# Redesigning a two-helix binder against an Xre family regulator

## The target and its site

The target is a DNA-binding transcriptional regulator of the Xre family, from Acetobacteroides; the sequence shown may be one domain of it. Proteins of this family typically grip DNA through a helix-turn-helix fold.

Target sequence: MLKLNLHRILTLRGIENPYSHLRSKGYQRHKITNLMQGKNATVNLEELEYLCEAYGCTPNDLLEWTPSKKNENNESHPLQPLRRSKMPVSIYKIIETLPPDRLEELERYILEKDGK

The binder is a small helical protein of 76 residues.

Starting design: NNSRRKLTYEEKQDIRDYEMIIEHSENKIRKLEAERDRLERSGKDPARVRELAMLIRLLERFVRLLERVIERIRNN

Predicted starting complex, target first:
């Protein structure tokens, strides 16, 4: 399923509380849910352009594809470039607070994923 | 090792995410550097200046790690 995932971009931009951030920008609750979780997602092209300008990204950065079971292993699927790896939820908090032991844990996670 | 190696979509995605993390980390480094420079100019709180220097060095090491991981992905 293809969805809009603004939460991922806000997190990657270091916004610690994306929901509260969007509330402060005047977004209504149901709109925030749609932008953040992709539920019943429609977005008009003007809104898409605005989001890209506001958060320094492209439509490809905002979109995420999660394959159905039928397509889980279809590496030739044209939406493959929109598949996303999950980053640890705490990564941006670690960068903002810089506790040395937590930064070491993050470094180990990345090295293990890379296979050293 | 093949220098013409094509990256998988997962590898391209990891590089993109690491690049965004590097950008965020570099913004944080700049904020820490500005605070350190401000305190150095005032002569105020030299213990905090030393702490900031250490935090900057740790975060710079983290950025270099991500850069090396990106390079290994591209070359492996």
């Amino acid at each position: 399923m293809l969805k809009l995932n603004l939460h991922r971009i806000l997190t990657l931009r270091g916004i610690e509380n994306p929901y509260s951030h969007l509330r402060s920008k005047g977004y209504q609750r149901h709109k925030i849910t749609n932008l953040m979780q992709g539920k019943n997602a429609t977005v008009n092209l003007e809104e898409l352009e605005y989001l890209c300008e506001a958060y320094g990204c492209t439509p490809n950065d905002l979109l995420e594809w999660t394959p159905s079971k039928k397509n889980e292993n279809n590496e030739s699927h044209p939406l493959q470039p929109l598949r996303r790896s999950k980053m640890p939820v705490s990564i941006y908090k670690i960068i903002e607070t810089l506790p040395p032991d937590r930064l070491e844990e993050l470094e180990r996670y990345i090295l293990e994923k890379d296979g050293k | 090792n093949n220098s013409r190696r094509k990256l998988t979509y997962e590898e391209k995605q990891d590089i993109r995410d690491y690049e965004m993390i590097i950008e965020h980390s570099e913004n944080k480094i700049r904020k820490l550097e500005a605070e350190r420079d401000r305190l150095e100019r005032s002569g105020k709180d030299p213990a905090r200046v030393r702490e900031l220097a250490m935090l900057i060095r740790l975060l710079e090491r983290f950025v270099r790690l991500l850069e090396r991981v990106i390079e290994r992905i591209r070359n492996n």

Everything here is computed: structures are models, and each change in binding is a prediction, not a measurement.

The site on the target is a greasy strip edged with charge. Target Leu12, Tyr92, Ile95, Leu98, Leu103 and Ile110 offer hydrophobic surface, while Arg8, Arg13, Arg84, Glu96, Glu107 and Asp114 surround it. Two binder helices lie against this strip. Helix 1 brings Ile21, His24 and Lys28; helix 2 brings Leu59, Phe62 and Leu66.

## Helix 1 and the Phe62 pocket

The first mutant carries Y9R, Q13M, D14E and H24F, all on helix 1. It is predicted to bind about as well as the starting design, which remains the best design so far. Before the change, binder Tyr9 packs on target Gln80 and Pro81, Gln13 hydrogen-bonds to Arg84, Asp14 pairs with Lys113, and His24 sits on Tyr92 and Ile95 with a hydrogen bond to Glu96. The model does not place the mutant reliably, so new contacts cannot explain the tie.

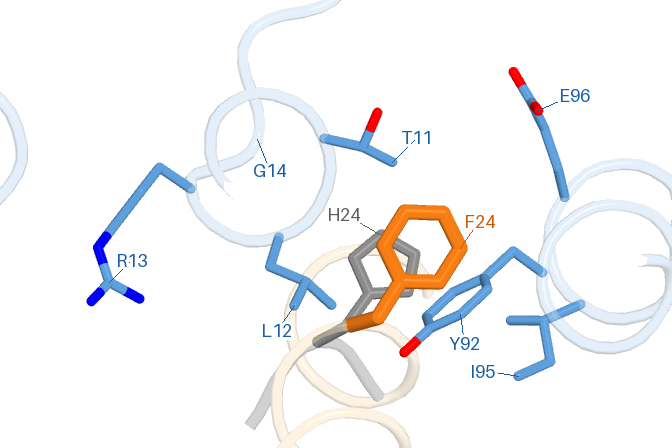
Close-up of H24F, with the old side chain gray, the new one orange and target residues blue, including Leu12, Tyr92, Ile95 and Glu96. These views use one predicted model apiece and draw its polar contacts as dashes; the text counts only contacts that most of the models share.

The next mutant combines Y9L on helix 1 with F62M on helix 2. It ranks worse and is set aside. Binder Phe62 originally fills a pocket formed by target Ile95, Leu103, Leu106, Glu107 and Ile110. Losing its aromatic ring may hurt, but the placement is again unreliable and the two mutations are not separated.

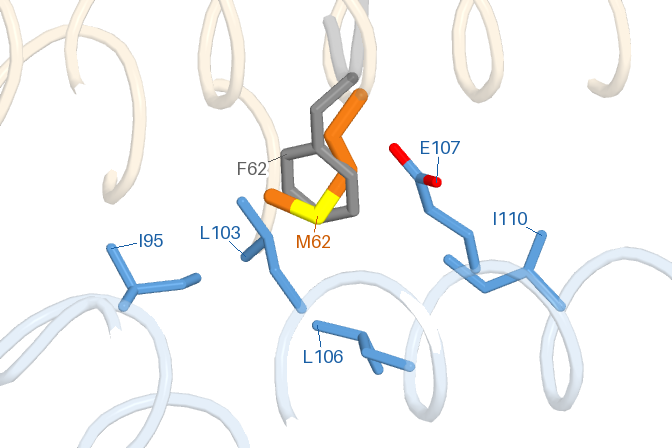
Close-up of F62M, with target Ile95, Leu103, Leu106, Glu107 and Ile110.

L55K and F62E then change two hydrophobic residues of helix 2 to charged ones. The pair is predicted to be harmless overall, neither gaining nor losing, and is not carried forward. The binder shifts on the target: Lys55 moves from Leu98 to Ile95 and Leu103, while Glu62 leaves the pocket and hydrogen-bonds to Ser90 and to the backbone of Ile91. These polar contacts perhaps offset the lost packing, so the tie does not show that the original pocket accepts a charge.

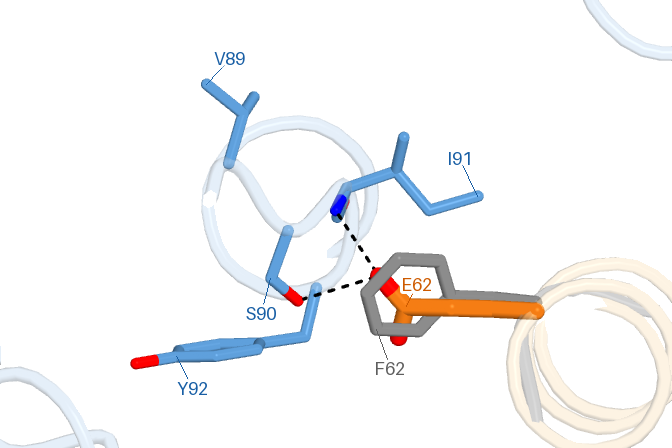
Close-up of F62E, the old binder laid onto the new pose, with target Val89, Ser90, Ile91 and Tyr92.

D17S on helix 1 and L65M on helix 2 come together in the following mutant. It is expected to reduce affinity, and the starting design still leads. Binder Asp17 had a salt bridge with target Arg8 and packed on Met87; Leu65 packed on Glu107 and Leu111. Serine cannot keep that charge pair, a possible cause, but no reliable pose shows what replaces these contacts.

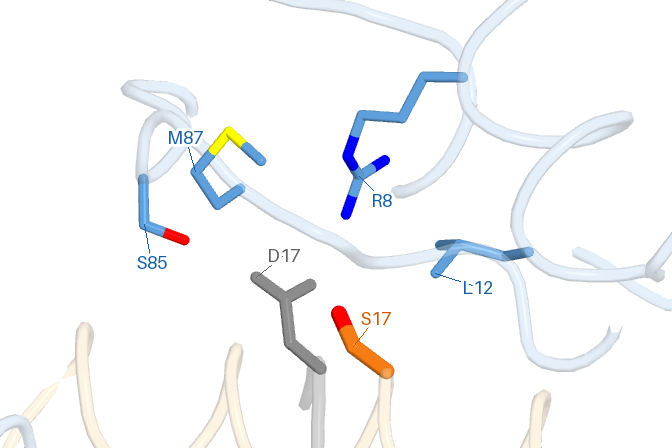
Close-up of D17S, with target Arg8, Leu12, Ser85 and Met87.

## The Arg83 loop, the Asp114 end and the Leu98 edge

Q13I and L65T are tested as a pair. The mutant is predicted to bind more tightly, and both mutations are carried forward. Binder Ile13 gives up the hydrogen bond to target Arg84 and packs on neighbouring Arg83. Thr65 keeps the packing on Glu107 and Leu111 and adds a hydrogen bond to Glu107. That added bond may help, though the gain cannot be assigned to either mutation.

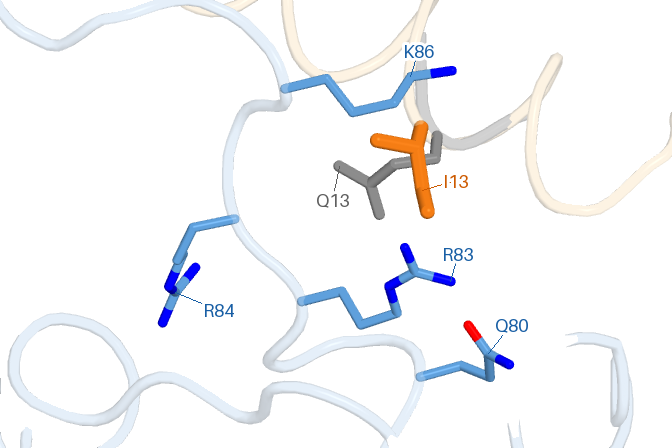
Close-up of Q13I, the old binder laid onto the new pose, with target Gln80, Arg83, Arg84 and Lys86.

D14K is a single mutation that reverses a charge on helix 1. It is predicted to be helpful and joins the best design so far. Binder Asp14 paired with target Lys113; Lys14 instead pairs with Asp114 and packs on it. Binder Tyr18 gains a hydrogen bond to the same aspartate, while Arg72 loses its salt bridge there. A positive charge at position 14 plausibly suits this acidic spot.

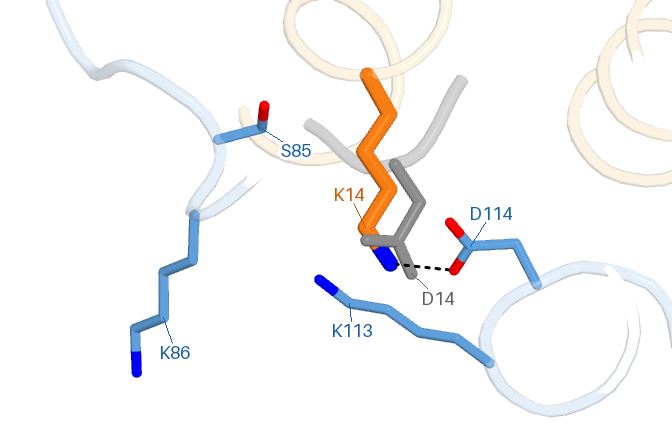
Close-up of D14K, with target Ser85, Lys86, Lys113 and Asp114.

L32H lies near the end of helix 1. The mutant ranks worse, and Leu32 is kept. Both side chains only graze target Leu98, so the direct contact explains little. Nearby, binder Lys28 loses its packing on Ile95 and Leu98. A more polar side chain may suit this greasy edge less well.

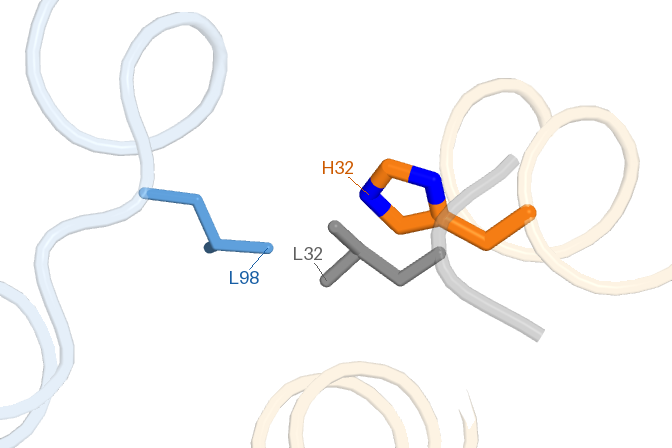
Close-up of L32H, with target Leu98.

## The central face of helix 1

Four mutations arrive together: D17G, M20D, I21L and H24M. The mutant is predicted to bind much more tightly, and all four are carried forward. Gly17 loses the hydrogen bond to target Ser85. Asp20 still touches Leu12 and gains a salt bridge with Arg8. Leu21 keeps Met87, Ile91 and Tyr92 and adds Ile95. Met24 gives up the hydrogen bond to Glu96 but reaches Leu12 while staying on Tyr92 and Ile95. Opposite charges at Arg8 and greasier packing are likely contributors, but the shares are unknown.

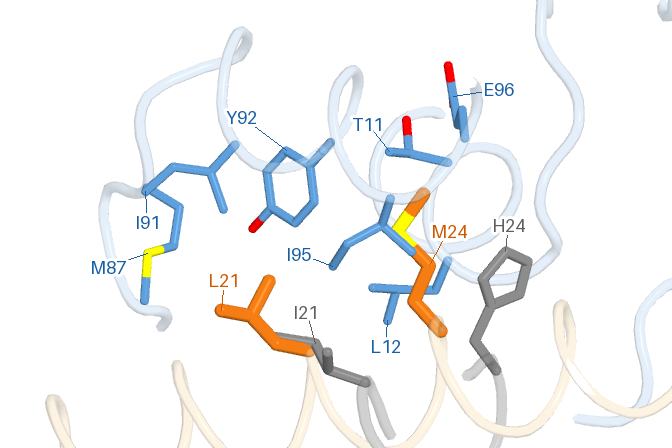
Close-up of H24M and I21L, with target Thr11, Leu12, Met87, Ile91, Tyr92, Ile95 and Glu96.

I13N on helix 1 is joined by L58T on helix 2. Affinity is expected to fall sharply, so Ile13 and Leu58 stay. Asn13 swaps packing on target Arg83 and Ser85 for a hydrogen bond to the backbone of Arg83. Thr58 loses the packing on Pro100 and Glu104. Binder Arg16 also lets go of Gln80 and Pro81. Less hydrophobic contact is a reasonable explanation for the pair, not for either mutation alone.

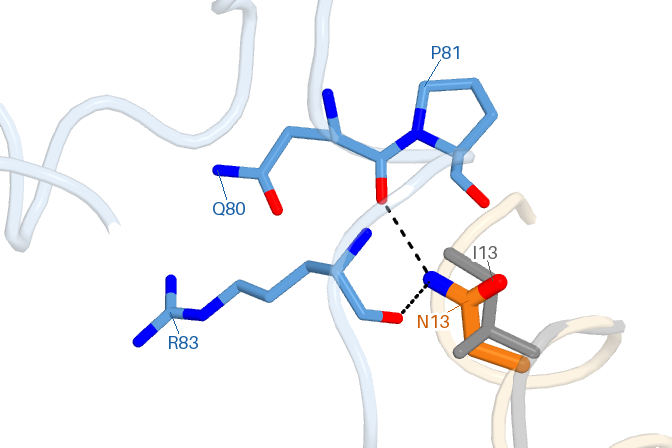
Close-up of I13N, the old binder laid onto the new pose, with target Gln80, Pro81 and Arg83.

## The Gly115 end, the Tyr92 surface and the Glu75 loop

R68M and R72H alter the far end of helix 2. Together they leave the predicted binding about level, and neither is adopted. Binder Arg68 only brushes target Leu111, and Met68 finds no steady contact. Arg72 hydrogen-bonds to the backbone of Gly115 and packs on it; His72 trades that bond for packing on Gly115 and Lys116. One contact roughly replaces another, which fits the small effect.

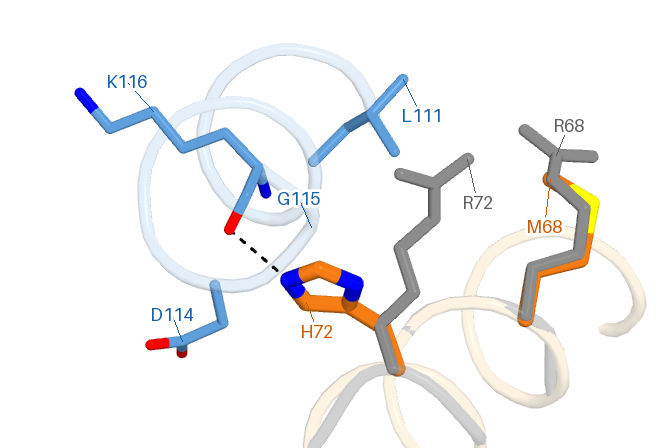
Close-up of R72H and R68M, with target Leu111, Asp114, Gly115 and Lys116.

M24H restores the starting histidine on helix 1. This mutant is predicted to bind more weakly, so Met24 remains. His24 regains a hydrogen bond to target Glu96 and adds one to the backbone of Thr11, yet loses packing on Leu12. At this mostly hydrophobic spot, the greasier methionine seems to be worth more than the polar contacts.

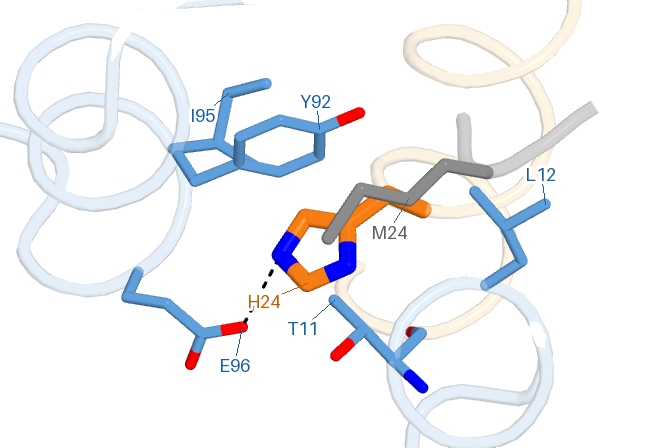
Close-up of M24H, with target Thr11, Leu12, Tyr92, Ile95 and Glu96.

R72H is now made alone. It is predicted to be neutral, and the best design so far is unchanged. His72 again exchanges the hydrogen bond to the Gly115 backbone for packing on target Gly115 and Lys116. This end of the site appears to tolerate either side chain.

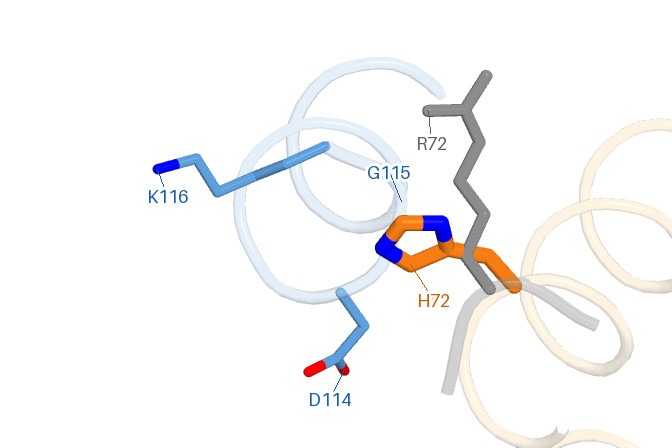
Close-up of R72H, with target Asp114, Gly115 and Lys116.

Y9V is added to R72H in the next mutant. The pair is expected to enhance affinity and is carried forward. Binder Tyr9 packed on target Glu75; Val9 packs on both Glu75 and Gln80. His72 now also hydrogen-bonds to the backbone of Lys116, and Lys28 forms a salt bridge with Glu96. Since R72H alone is neutral, Y9V probably matters most, perhaps because a small hydrophobic side chain fits here, though the two may act together.

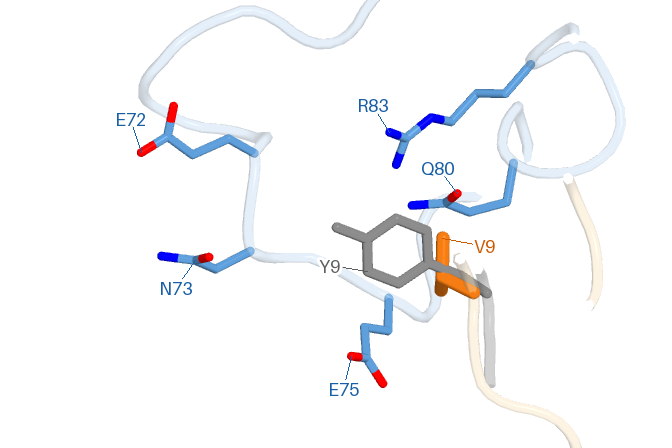
Close-up of Y9V, with target Glu72, Asn73, Glu75, Gln80 and Arg83.

## The hydrophobic strip under both helices

L21A on helix 1 is paired with L55Y on helix 2. The mutant ranks far worse, and both leucines are retained. Leu21 packs on target Met87, Ile91, Tyr92 and Ile95, whereas Ala21 merely grazes Ile95. Tyr55 keeps Leu98 and adds Pro100. The shortened side chain at position 21 is the likelier culprit, as most of its packing disappears.

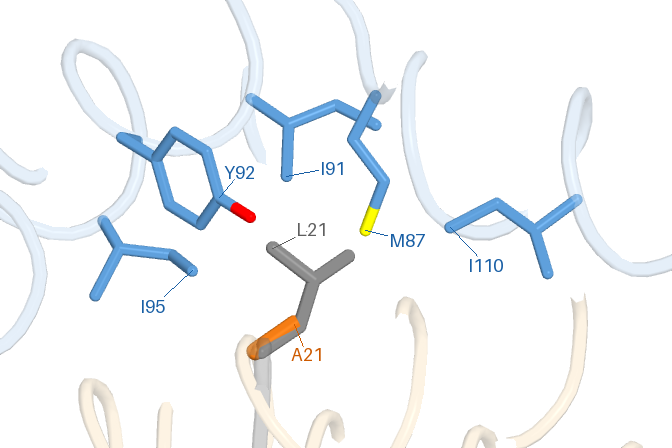
Close-up of L21A, with target Met87, Ile91, Tyr92, Ile95 and Ile110.

M54S and V69A both trim helix 2. The double mutant is predicted to be harmful and goes no further. Ser54 loses Met54's packing on target Pro100. Ala69 keeps Asp114 but drops Ile110 and Leu111. Smaller side chains leave less hydrophobic contact, though the cost of each is not separated.

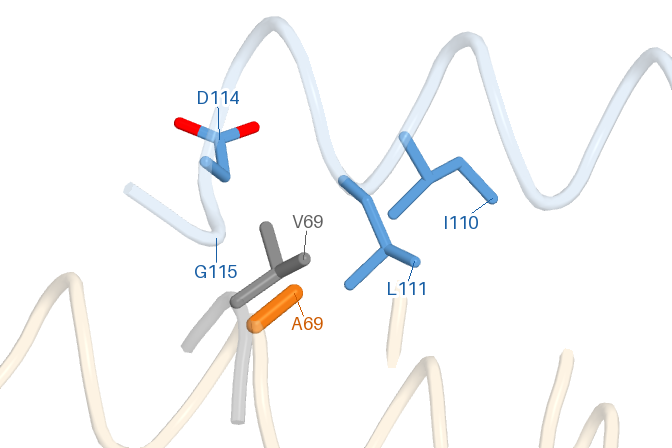
Close-up of V69A, with target Ile110, Leu111, Asp114 and Gly115.

F62Y adds a single hydroxyl group to the aromatic ring on helix 2. It is predicted to bind more weakly, and Phe62 stays. Tyr62 touches the same target residues: Ile95, Leu103, Leu106, Glu107 and Ile110. The added polarity may be unwelcome in this largely greasy pocket; binder Lys28 also loses its salt bridge with Glu96.

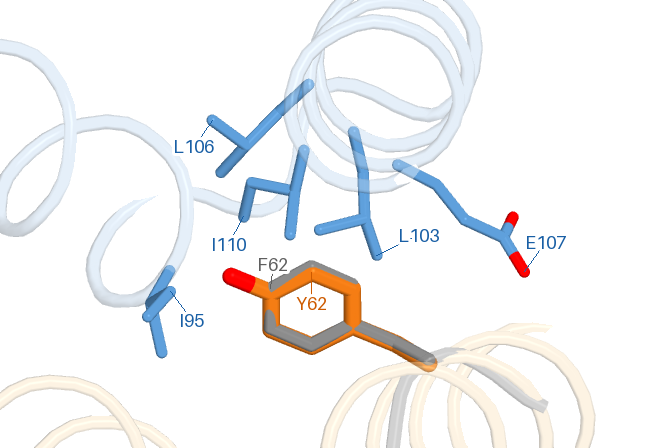
Close-up of F62Y, with target Ile95, Leu103, Leu106, Glu107 and Ile110.

The best design overall is therefore the one carrying Y9V and R72H on top of the earlier accepted mutations. It is predicted to bind much more tightly than the starting design.

Final design: NNSRRKLTVEEKIKIRGYEDLIEMSENKIRKLEAERDRLERSGKDPARVRELAMLIRLLERFVRTLERVIEHIRNN

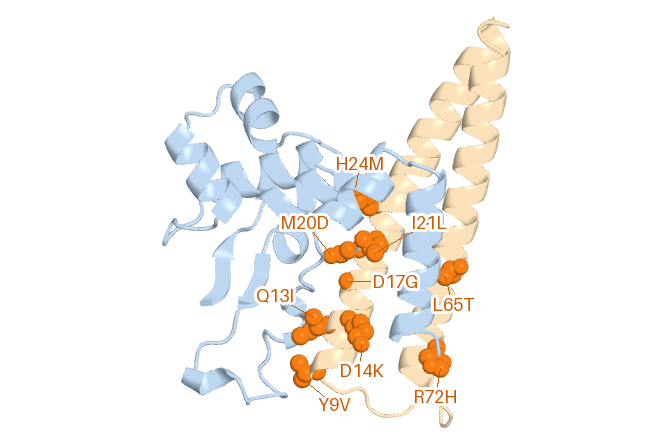
The whole final complex, with the target pale blue, the binder pale orange and the side chains that differ from the start as orange spheres.

## What this target wants from a binder

The predictions favor a hydrophobic core with matched charges around it. On helix 1, Leu21 and Met24 cover target Tyr92 and Ile95; methionine at 24 is preferred to histidine in a direct test. On helix 2, Phe62 fills the pocket between Ile95 and Ile110, where an unadorned aromatic ring is favored over tyrosine. Leu58, Met54 and Val69 add greasy contact, and trimming them is best avoided, although they were only tested in pairs.

Around this core, charge should oppose charge. Lys14 facing Asp114 has the clearest support. Asp20 facing Arg8 looks sensible but arrived with three other mutations. Binder Lys28 and Arg61, never mutated, face target Glu96 and Glu104 with Glu107.

At the edges, Val9 and Ile13 suggest a taste for compact hydrophobic side chains, with the doubt that comes from paired mutations. Leu32 is favored over histidine, while position 72 accepts arginine or histidine. Position 17 is unresolved: glycine appears in a favorable group and serine in an unfavorable pair. The main things to avoid are polar replacements within the greasy strip and side chains too short to reach it.